Researcher: This site holds the catalytic histidine of nucleoside diphosphate kinase, which relays phosphate between nucleotides.

The target sequence is: MDFERTFVMVKPDGVERGVIGEVISRLERKGLKIVAMKMLKIKDSLAKEHYAEHREKPFFNALLAYITSGPVVAMVVEGKNAIKVVRTLVGATNPIEADPGTIRGDFGMDLGRNIIHASDSEESAKREISLFFNPDEILSYERAIDRWIYE

The starting 69-residue minibinder is: RSSEELIEEIEELLDELREMIEYEREMMEDPDYGGEDNELGRIILYYAREYMREMMRELRRLIAELRRQ

Backbone model:
């Protein structure tokens, strides 16, 4: 099976701006399958694990304040080539460089407030999924429409 | 207050700025973080650069204070 999973997170600015539903809609309308989803407030310990060795740098407090400032919506998204497909839907990491029609191109204005996080590699996706979800929170289910999305 | 104290603060800030510039260079060259589309690396670099800009502003403030003495 060539299906893969990726991690997607609506960051505190995305939640505050009210775009959770838009993000979910774009993922589902593309044909991707959401297999886990939860709203949480990221604790300091989780943020420190997420940013790894960079948590010791002098600028880290500003980054920590941002990512822990409010609730986020974390998701596991499944599909063939899901990492690349999700990255395409999200757009360039810097919103100023993101094409219109992408999440960041439509809603983002600033790299420091770029709406959403999406894993950029298979290794990153596995790591980020395991940080935010226990295995029993990730569900397996079939959709009747799969034969219309994949040959 | 003293010119010598201001000079010491300026020197410490320059040393810290040098360390941050080297960190930025290392991050940009790191295959795990340095790509233009790298998700974590671009955010980390953004905050590092904002911090360096704040350091540059503080240096200018200290130099202006020194020149008034």
């Amino acid at each position: 099976m060539d299906f893969e999973r990726t991690f997607v997170m609506v960051k505190p600015d995305g939640v505050e701006r009210g775009v959770i539903g838009e993000v979910i809609s774009r993922l589902e309308r593309k044909g991707l399958k959401i297999v886990a989803m939860k709203m949480l407030k990221i604790k300091d310990s989780l943020a420190k694990e997420h940013y790894a060795e960079h948590r010791e740098k002098p600028f880290f407090n500003a980054l920590l304040a941002y990512i822990t400032s409010g609730p986020v919506v974390a998701m596991v998204v499944e599909g063939k080539n899901a990492i690349k497909v999700v990255r395409t839907l999200v757009g360039a990491t810097n919103p100023i460089e993101a094409d219109p029609g992408t999440i960041r191109g439509d809603f983002g204005m600033d790299l420091g407030r770029n709406i959403i996080h999406a894993s950029d590699s298979e290794e990153s996706a596995k790591r980020e999924i395991s940080l935010f979800f226990n295995p029993d929170e990730i569900l397996s289910y079939e959709r009747a429409i799969d034969r219309w999305i994949y040959e | 207050r003293s010119s010598e104290e201001l000079i010491e603060e300026i020197e410490e800030l320059l040393d810290e700025l040098r360390e941050m510039i080297e960190y930025e260079r290392e991050m940009m060259e790191d295959p795990d973080y340095g790509g233009e589309d790298n998700e974590l690396g671009r955010i980390i670099l953004y905050y590092a650069r904002e911090y360096m800009r704040e350091m540059m502003r503080e240096l200018r403030r200290l130099i202006a204070e020194l020149r008034r003495q």

How do they meet?

Modeller: Structures and binding effects alike are computed here, so read each as a prediction rather than a measurement. The binder's second helix begins beside that histidine, target H117, and runs toward target F59. Its first helix and the connecting loop add contacts on either side.

Researcher: Take I43L with Y51M. In the second helix, I43 rests against target L111, and binder Y51 against target P58 and F59. What happens?

Modeller: The variant scores far below the starting design and has no reliable bound arrangement. Both replacements are hydrophobic, so shape may matter, though either mutation could be responsible.

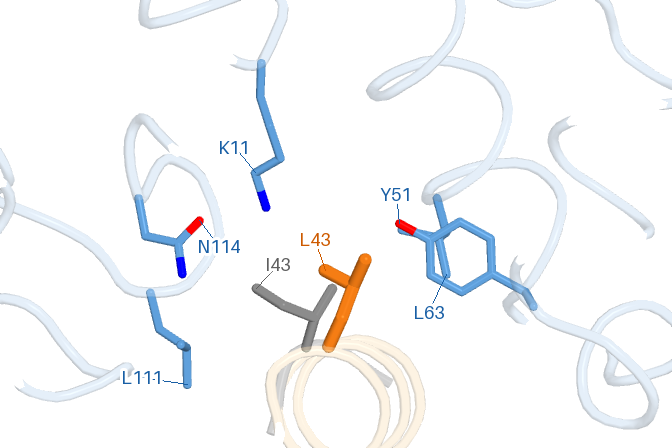
I43L overlaid on the earlier pose near target L63 and L111, with the old side chain gray, the new one orange and target residues blue. In every panel, a dashed line is a polar contact in that particular model; the text follows the consensus of the predictions, so the two can differ.

Researcher: What about L40E with Y51V? L40 sits against target H50, Y51 and H117, while binder Y51 covers target P58 and F59.

Modeller: The calculation strongly disfavors the pair and cannot place the binder with confidence. Partly burying a carboxylate may be costly, or valine may be too short to replace the ring.

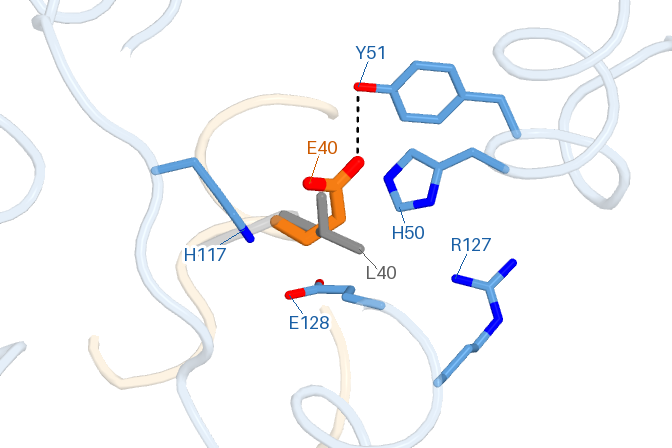
L40E beside target H50, H117, R127 and E128.

Researcher: And Y23E, M27I and N38T? In the first helix, Y23 hydrogen-bonds to target H54 and touches K57 and F59, while M27 also meets H54. Loop residue N38 hydrogen-bonds to target D120.

Modeller: Together they are predicted to destabilize the complex greatly, leaving its geometry uncertain. Lost contacts around target H54 or D120 might contribute, but no single mutation can be blamed.

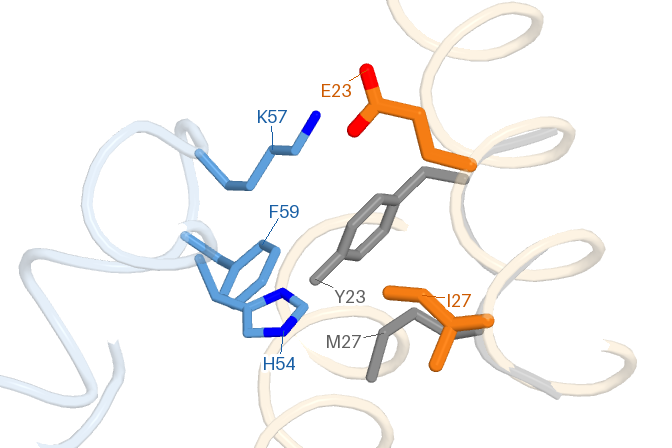
Y23E and M27I on the earlier pose, with target H54, K57 and F59.

Researcher: Consider Y33W with Y47R. Loop residue Y33 hydrogen-bonds to target E53 and H54. Y47, in the second helix, lies among target F59, A62, L63 and Y66 and hydrogen-bonds to R113.

Modeller: This scores far below the start, without a dependable pose. Arginine plausibly suits that hydrophobic patch poorly, especially near positive target R113, although the bulkier tryptophan could also interfere.

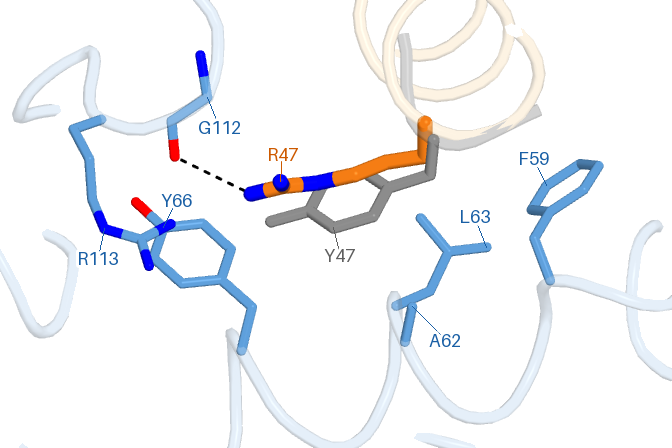
Y47R among target F59, L63, Y66 and R113.

Researcher: How do L40Y, I44L and Y46I fare? L40 touches target H50, Y51 and H117. Along the same helix, I44 meets target Y51, H54 and F59, and Y46 meets target L111 and G112.

Modeller: They are disfavored, and the binder's placement is unclear. Tyrosine might crowd position 40, or isoleucine might cover less surface at 46.

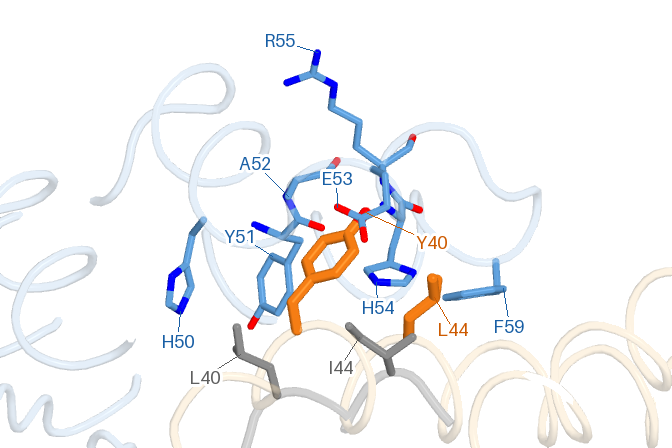
L40Y and I44L on the earlier pose, near target H50, Y51, H54 and F59.

Researcher: And I44S with Y47N? Both original residues touch target F59, with I44 also against target Y51 and Y47 against target L63.

Modeller: A large destabilization is predicted, and no trustworthy pose emerges. Small polar side chains probably leave this hydrophobic surface poorly covered.

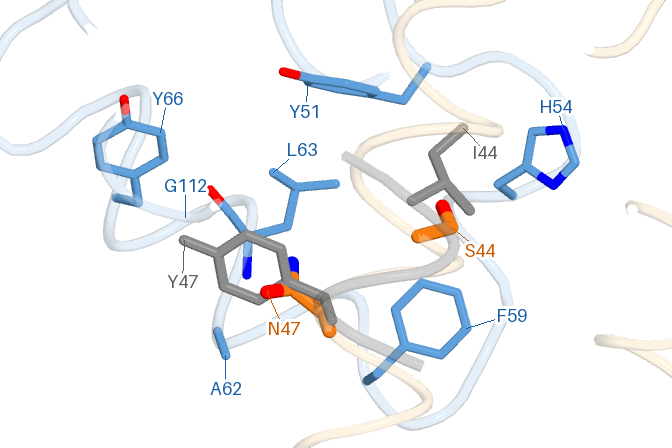
Y47N and I44S on the earlier pose, facing target Y51, F59 and L63.

Researcher: What of Y23T, Y33P and I44F? All the original residues contact target H54, and Y23 and I44 also reach target F59.

Modeller: The variant is heavily disfavored, with its contacts unresolved. Proline removes a hydrogen-bonding side chain and restricts the loop, and phenylalanine may overfill position 44. Either could contribute.

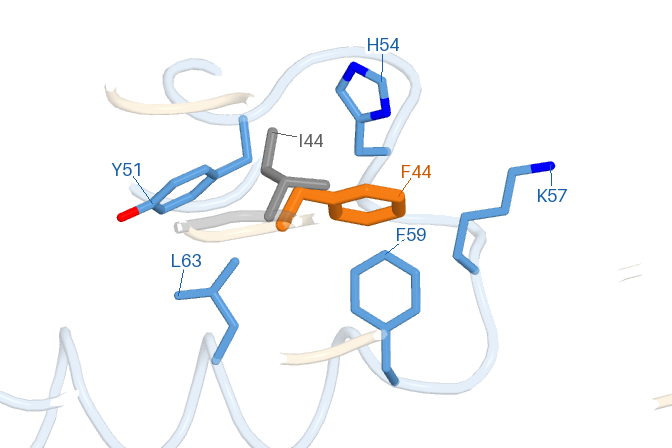
I44F on the earlier pose, beside target Y51, H54 and F59.

Researcher: Take M20Q with Y47I. From the first helix, M20 leans on target P58 and F59, while Y47 spans target F59, A62, L63 and Y66.

Modeller: That scores far below the start and yields no convincing arrangement. Glutamine adds polarity at a hydrophobic contact, and isoleucine lacks tyrosine's reach and hydroxyl, so both are plausible liabilities.

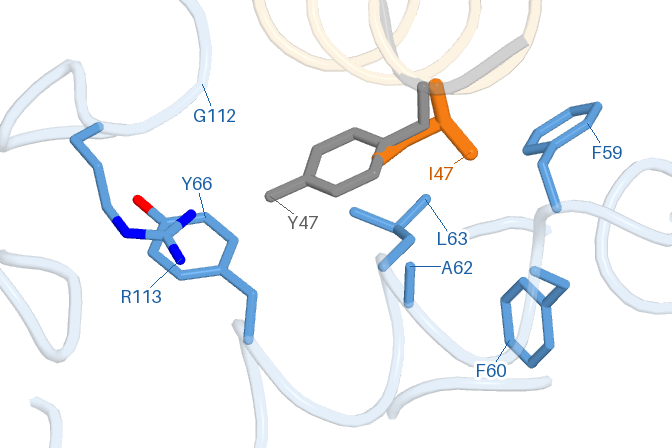
Y47I on the earlier pose, with target F59, L63, Y66 and R113.

Researcher: How about I44L with Y51W? I44 touches target Y51, H54 and F59, and binder Y51 touches target P58 and F59.

Modeller: The pair is predicted to destabilize the complex. W51 keeps the same partners, while L44 retains target H54 and F59 but loses Y51. Elsewhere, binder D37 loses a backbone hydrogen bond to target T93, and binder E39 loses contact with target A118. Perhaps the larger ring shifts the helix.

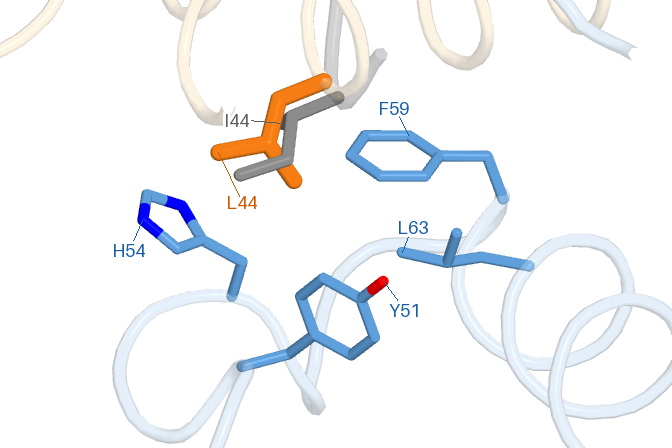
I44L amid target Y51, H54, F59 and L63.

Researcher: And M20W with D37I? M20 contacts target P58 and F59. In the loop, D37 forms a salt bridge with target R87 and hydrogen-bonds to T93.

Modeller: These are strongly disfavored, and the binder has no well-defined position. Isoleucine cannot reproduce aspartate's polar side-chain interactions, and tryptophan may be too bulky, but their effects are inseparable here.

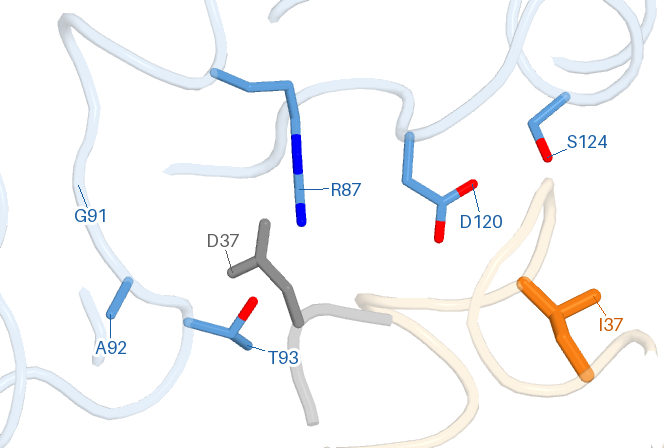
D37I on the earlier pose, near target R87, T93 and D120.

Researcher: What do L40M and R42F do? L40 lies against target H50, Y51 and H117, and nearby binder R42 against target T93 and L111.

Modeller: They score below the start. The pose is too uncertain for contacts to explain why, although a rigid ring may fit position 42 less well than a flexible polar chain.

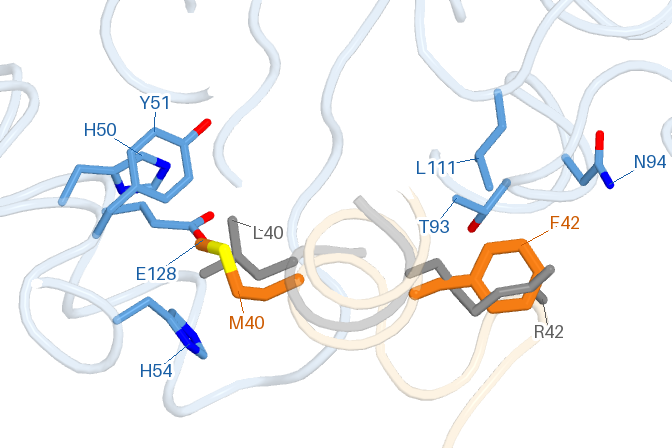
L40M and R42F with target H50, Y51, T93 and L111.

Researcher: Consider I44L with E50R. I44 meets target Y51, H54 and F59, whereas E50, also in the second helix, has no consistent target partner.

Modeller: This variant is favored and replaces the start as the working design. L44 touches target H54 and F59, and R50 only grazes target A62. Binder L40 loses target H117, and binder Y47 loses target Y66. These contacts do not explain the gain. I44L also appears in disfavored variants, so the accompanying mutations matter.

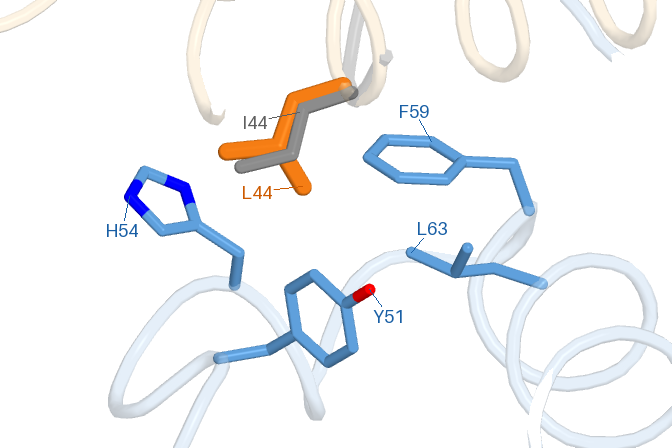
I44L surrounded by target Y51, H54, F59 and L63.

Researcher: What about L40K with R42Q? L40 now touches target H50 and Y51, and R42 touches target T93 and L111.

Modeller: They are predicted to stabilize the complex, and both join the working design. Each keeps those partners, and K40 adds a hydrogen bond to the backbone of target H50, despite approaching positive R127. Binder I43 gains target L63, and binder L44 gains target Y51. Lysine may suit the spot by combining a hydrocarbon stem with a hydrogen-bonding tip, though Q42 could share the credit.

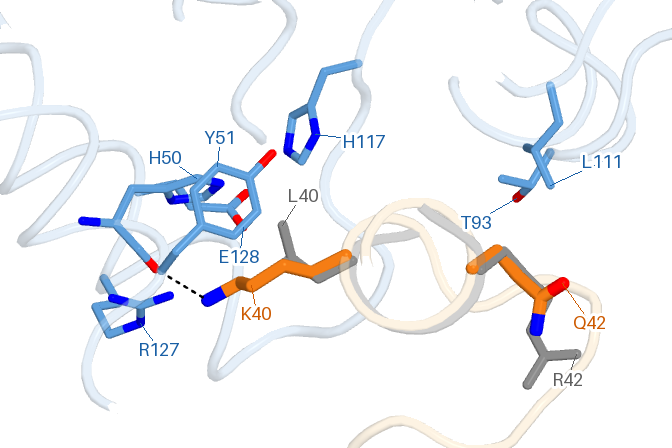
L40K and R42Q near target H50, Y51, T93, L111 and R127.

Researcher: And Y23E, P31G and A48V? Y23 hydrogen-bonds to target H54 and touches K57 and F59. P31, ending the first helix, has no regular target contact, while A48 in the second meets target F59.

Modeller: The variant scores above the working design and takes its place. E23 trades the ring's contacts for a salt bridge with target R55, although negative E53 is close. V48 stays on target F59, and G31 has no steady partner.

Binder K40 gains target H117 and a salt bridge to E128, and binder E39 settles against target T93. Meanwhile, binder M20 leaves target P58, and target H54 loses its contact with binder M27 and its hydrogen bond from Y33. The salt bridges and larger valine may outweigh those losses. Y23E also belongs to a strongly disfavored variant, so a poor combination does not condemn every member.

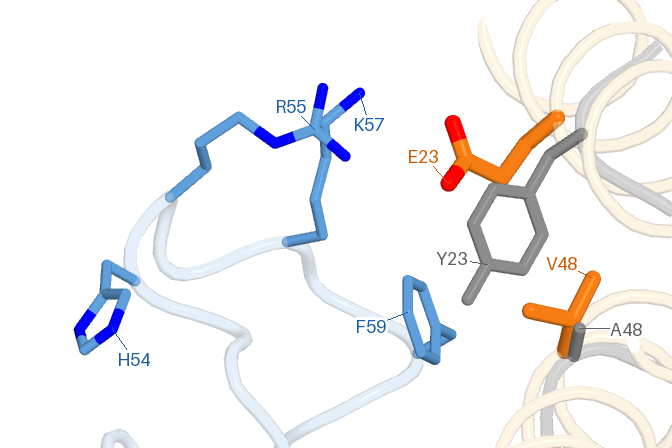
Y23E and A48V beside target H54, R55, K57 and F59.

Researcher: How do G35S in the loop and M52I in the second helix fare? Neither original residue consistently touches the target.

Modeller: The calculation disfavors them. Neither replacement makes steady contact either. Binder M20 regains target P58 and binder Y33 regains target H54, but the E23 salt bridge disappears, binder I43 loses target Y51, and binder L44 loses target F60. That suggests an indirect effect through the binder's shape.

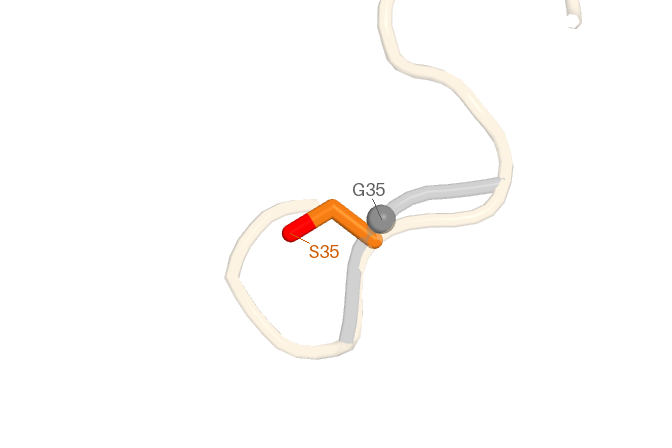
G35S, with no target residue near enough to draw.

Researcher: Take K40L, I43V and Y47M. K40 hydrogen-bonds to target H50 and pairs with E128. I43 contacts target Y51, L63, T93 and L111. Y47 rests on target A62 and L63 and hydrogen-bonds to G112 and R113.

Modeller: This falls far below the working design, with no reliable pose. The replacements cannot make those polar side-chain interactions, and valine is smaller than isoleucine, so both bonding and packing probably suffer.

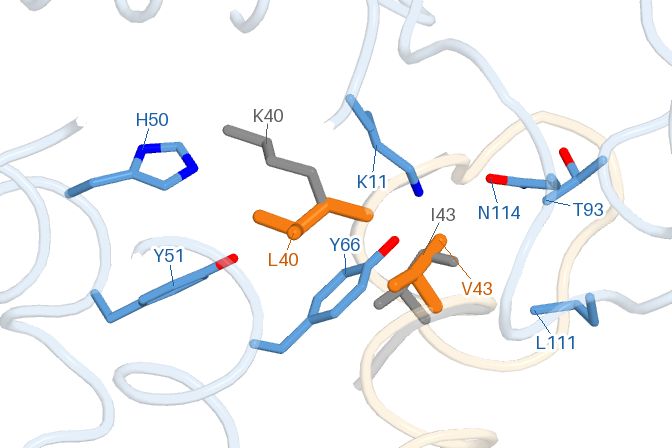
K40L and I43V with target H50, Y51, T93 and L111.

Researcher: What of E23Q, E39M and K40L? E23 pairs with target R55. E39, at the start of the second helix, pairs with target R87 and R104, and K40 with target E128.

Modeller: They are predicted to destabilize the complex severely, and the binder cannot be placed reliably. Removing the charges behind those salt bridges is a likely cause, with each mutation's share unknown.

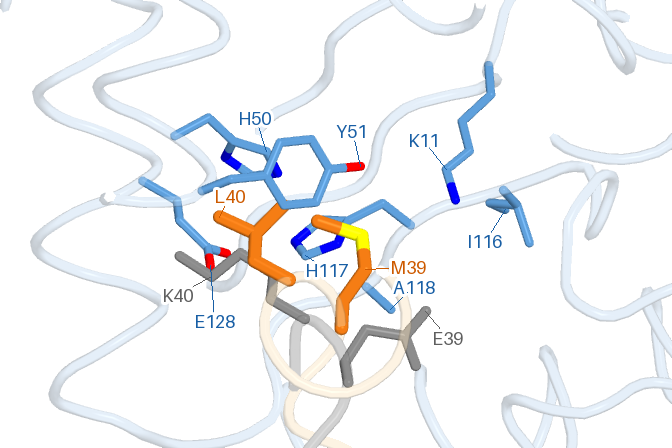
E39M and K40L on the earlier pose, near target H50, H117 and E128.

Researcher: Which design is best overall?

Modeller: The one carrying Y23E, P31G, L40K, R42Q, I44L, A48V and E50R. It scores far above the start and has a confidently modelled interface.

Its sequence is: RSSEELIEEIEELLDELREMIEEEREMMEDGDYGGEDNEKGQILLYYVRRYMREMMRELRRLIAELRRQ

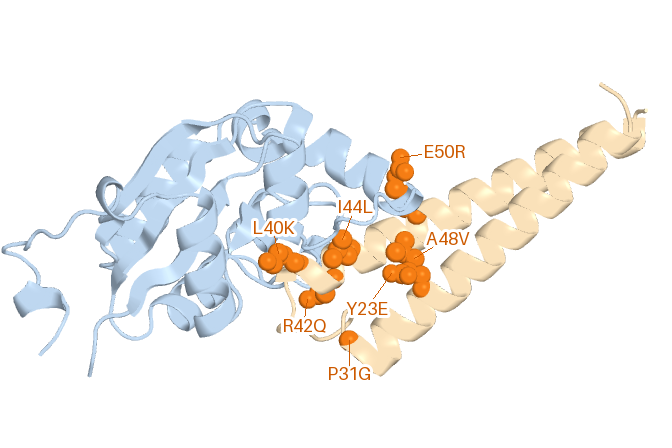
The final complex, with the target pale blue, the binder pale orange and side chains that differ from the start as orange spheres.

Researcher: What does this target want from a binder?

Modeller: The predictions favor a helix with charged anchors followed by a hydrophobic face. Binder E39 pairs with target R87 and R104, binder K40 reaches target H50 and E128, and polar Q42 hydrogen-bonds to target T93. From the other helix, acidic E23 meets target R55.

On the hydrophobic face, they favor aliphatic I43 and L44 against target Y51, and binder M20, V48 and Y51 around target F59. Tyrosines at 46 and 47 combine packing with hydrogen bonds, the former to target D110 and the latter to target G112 and R113.

They disfavor combinations that strip the charged anchors, put small polar residues on the hydrophobic face, or replace binder Y47 or Y51. Since every variant combines mutations, these preferences are inferences about residues working together.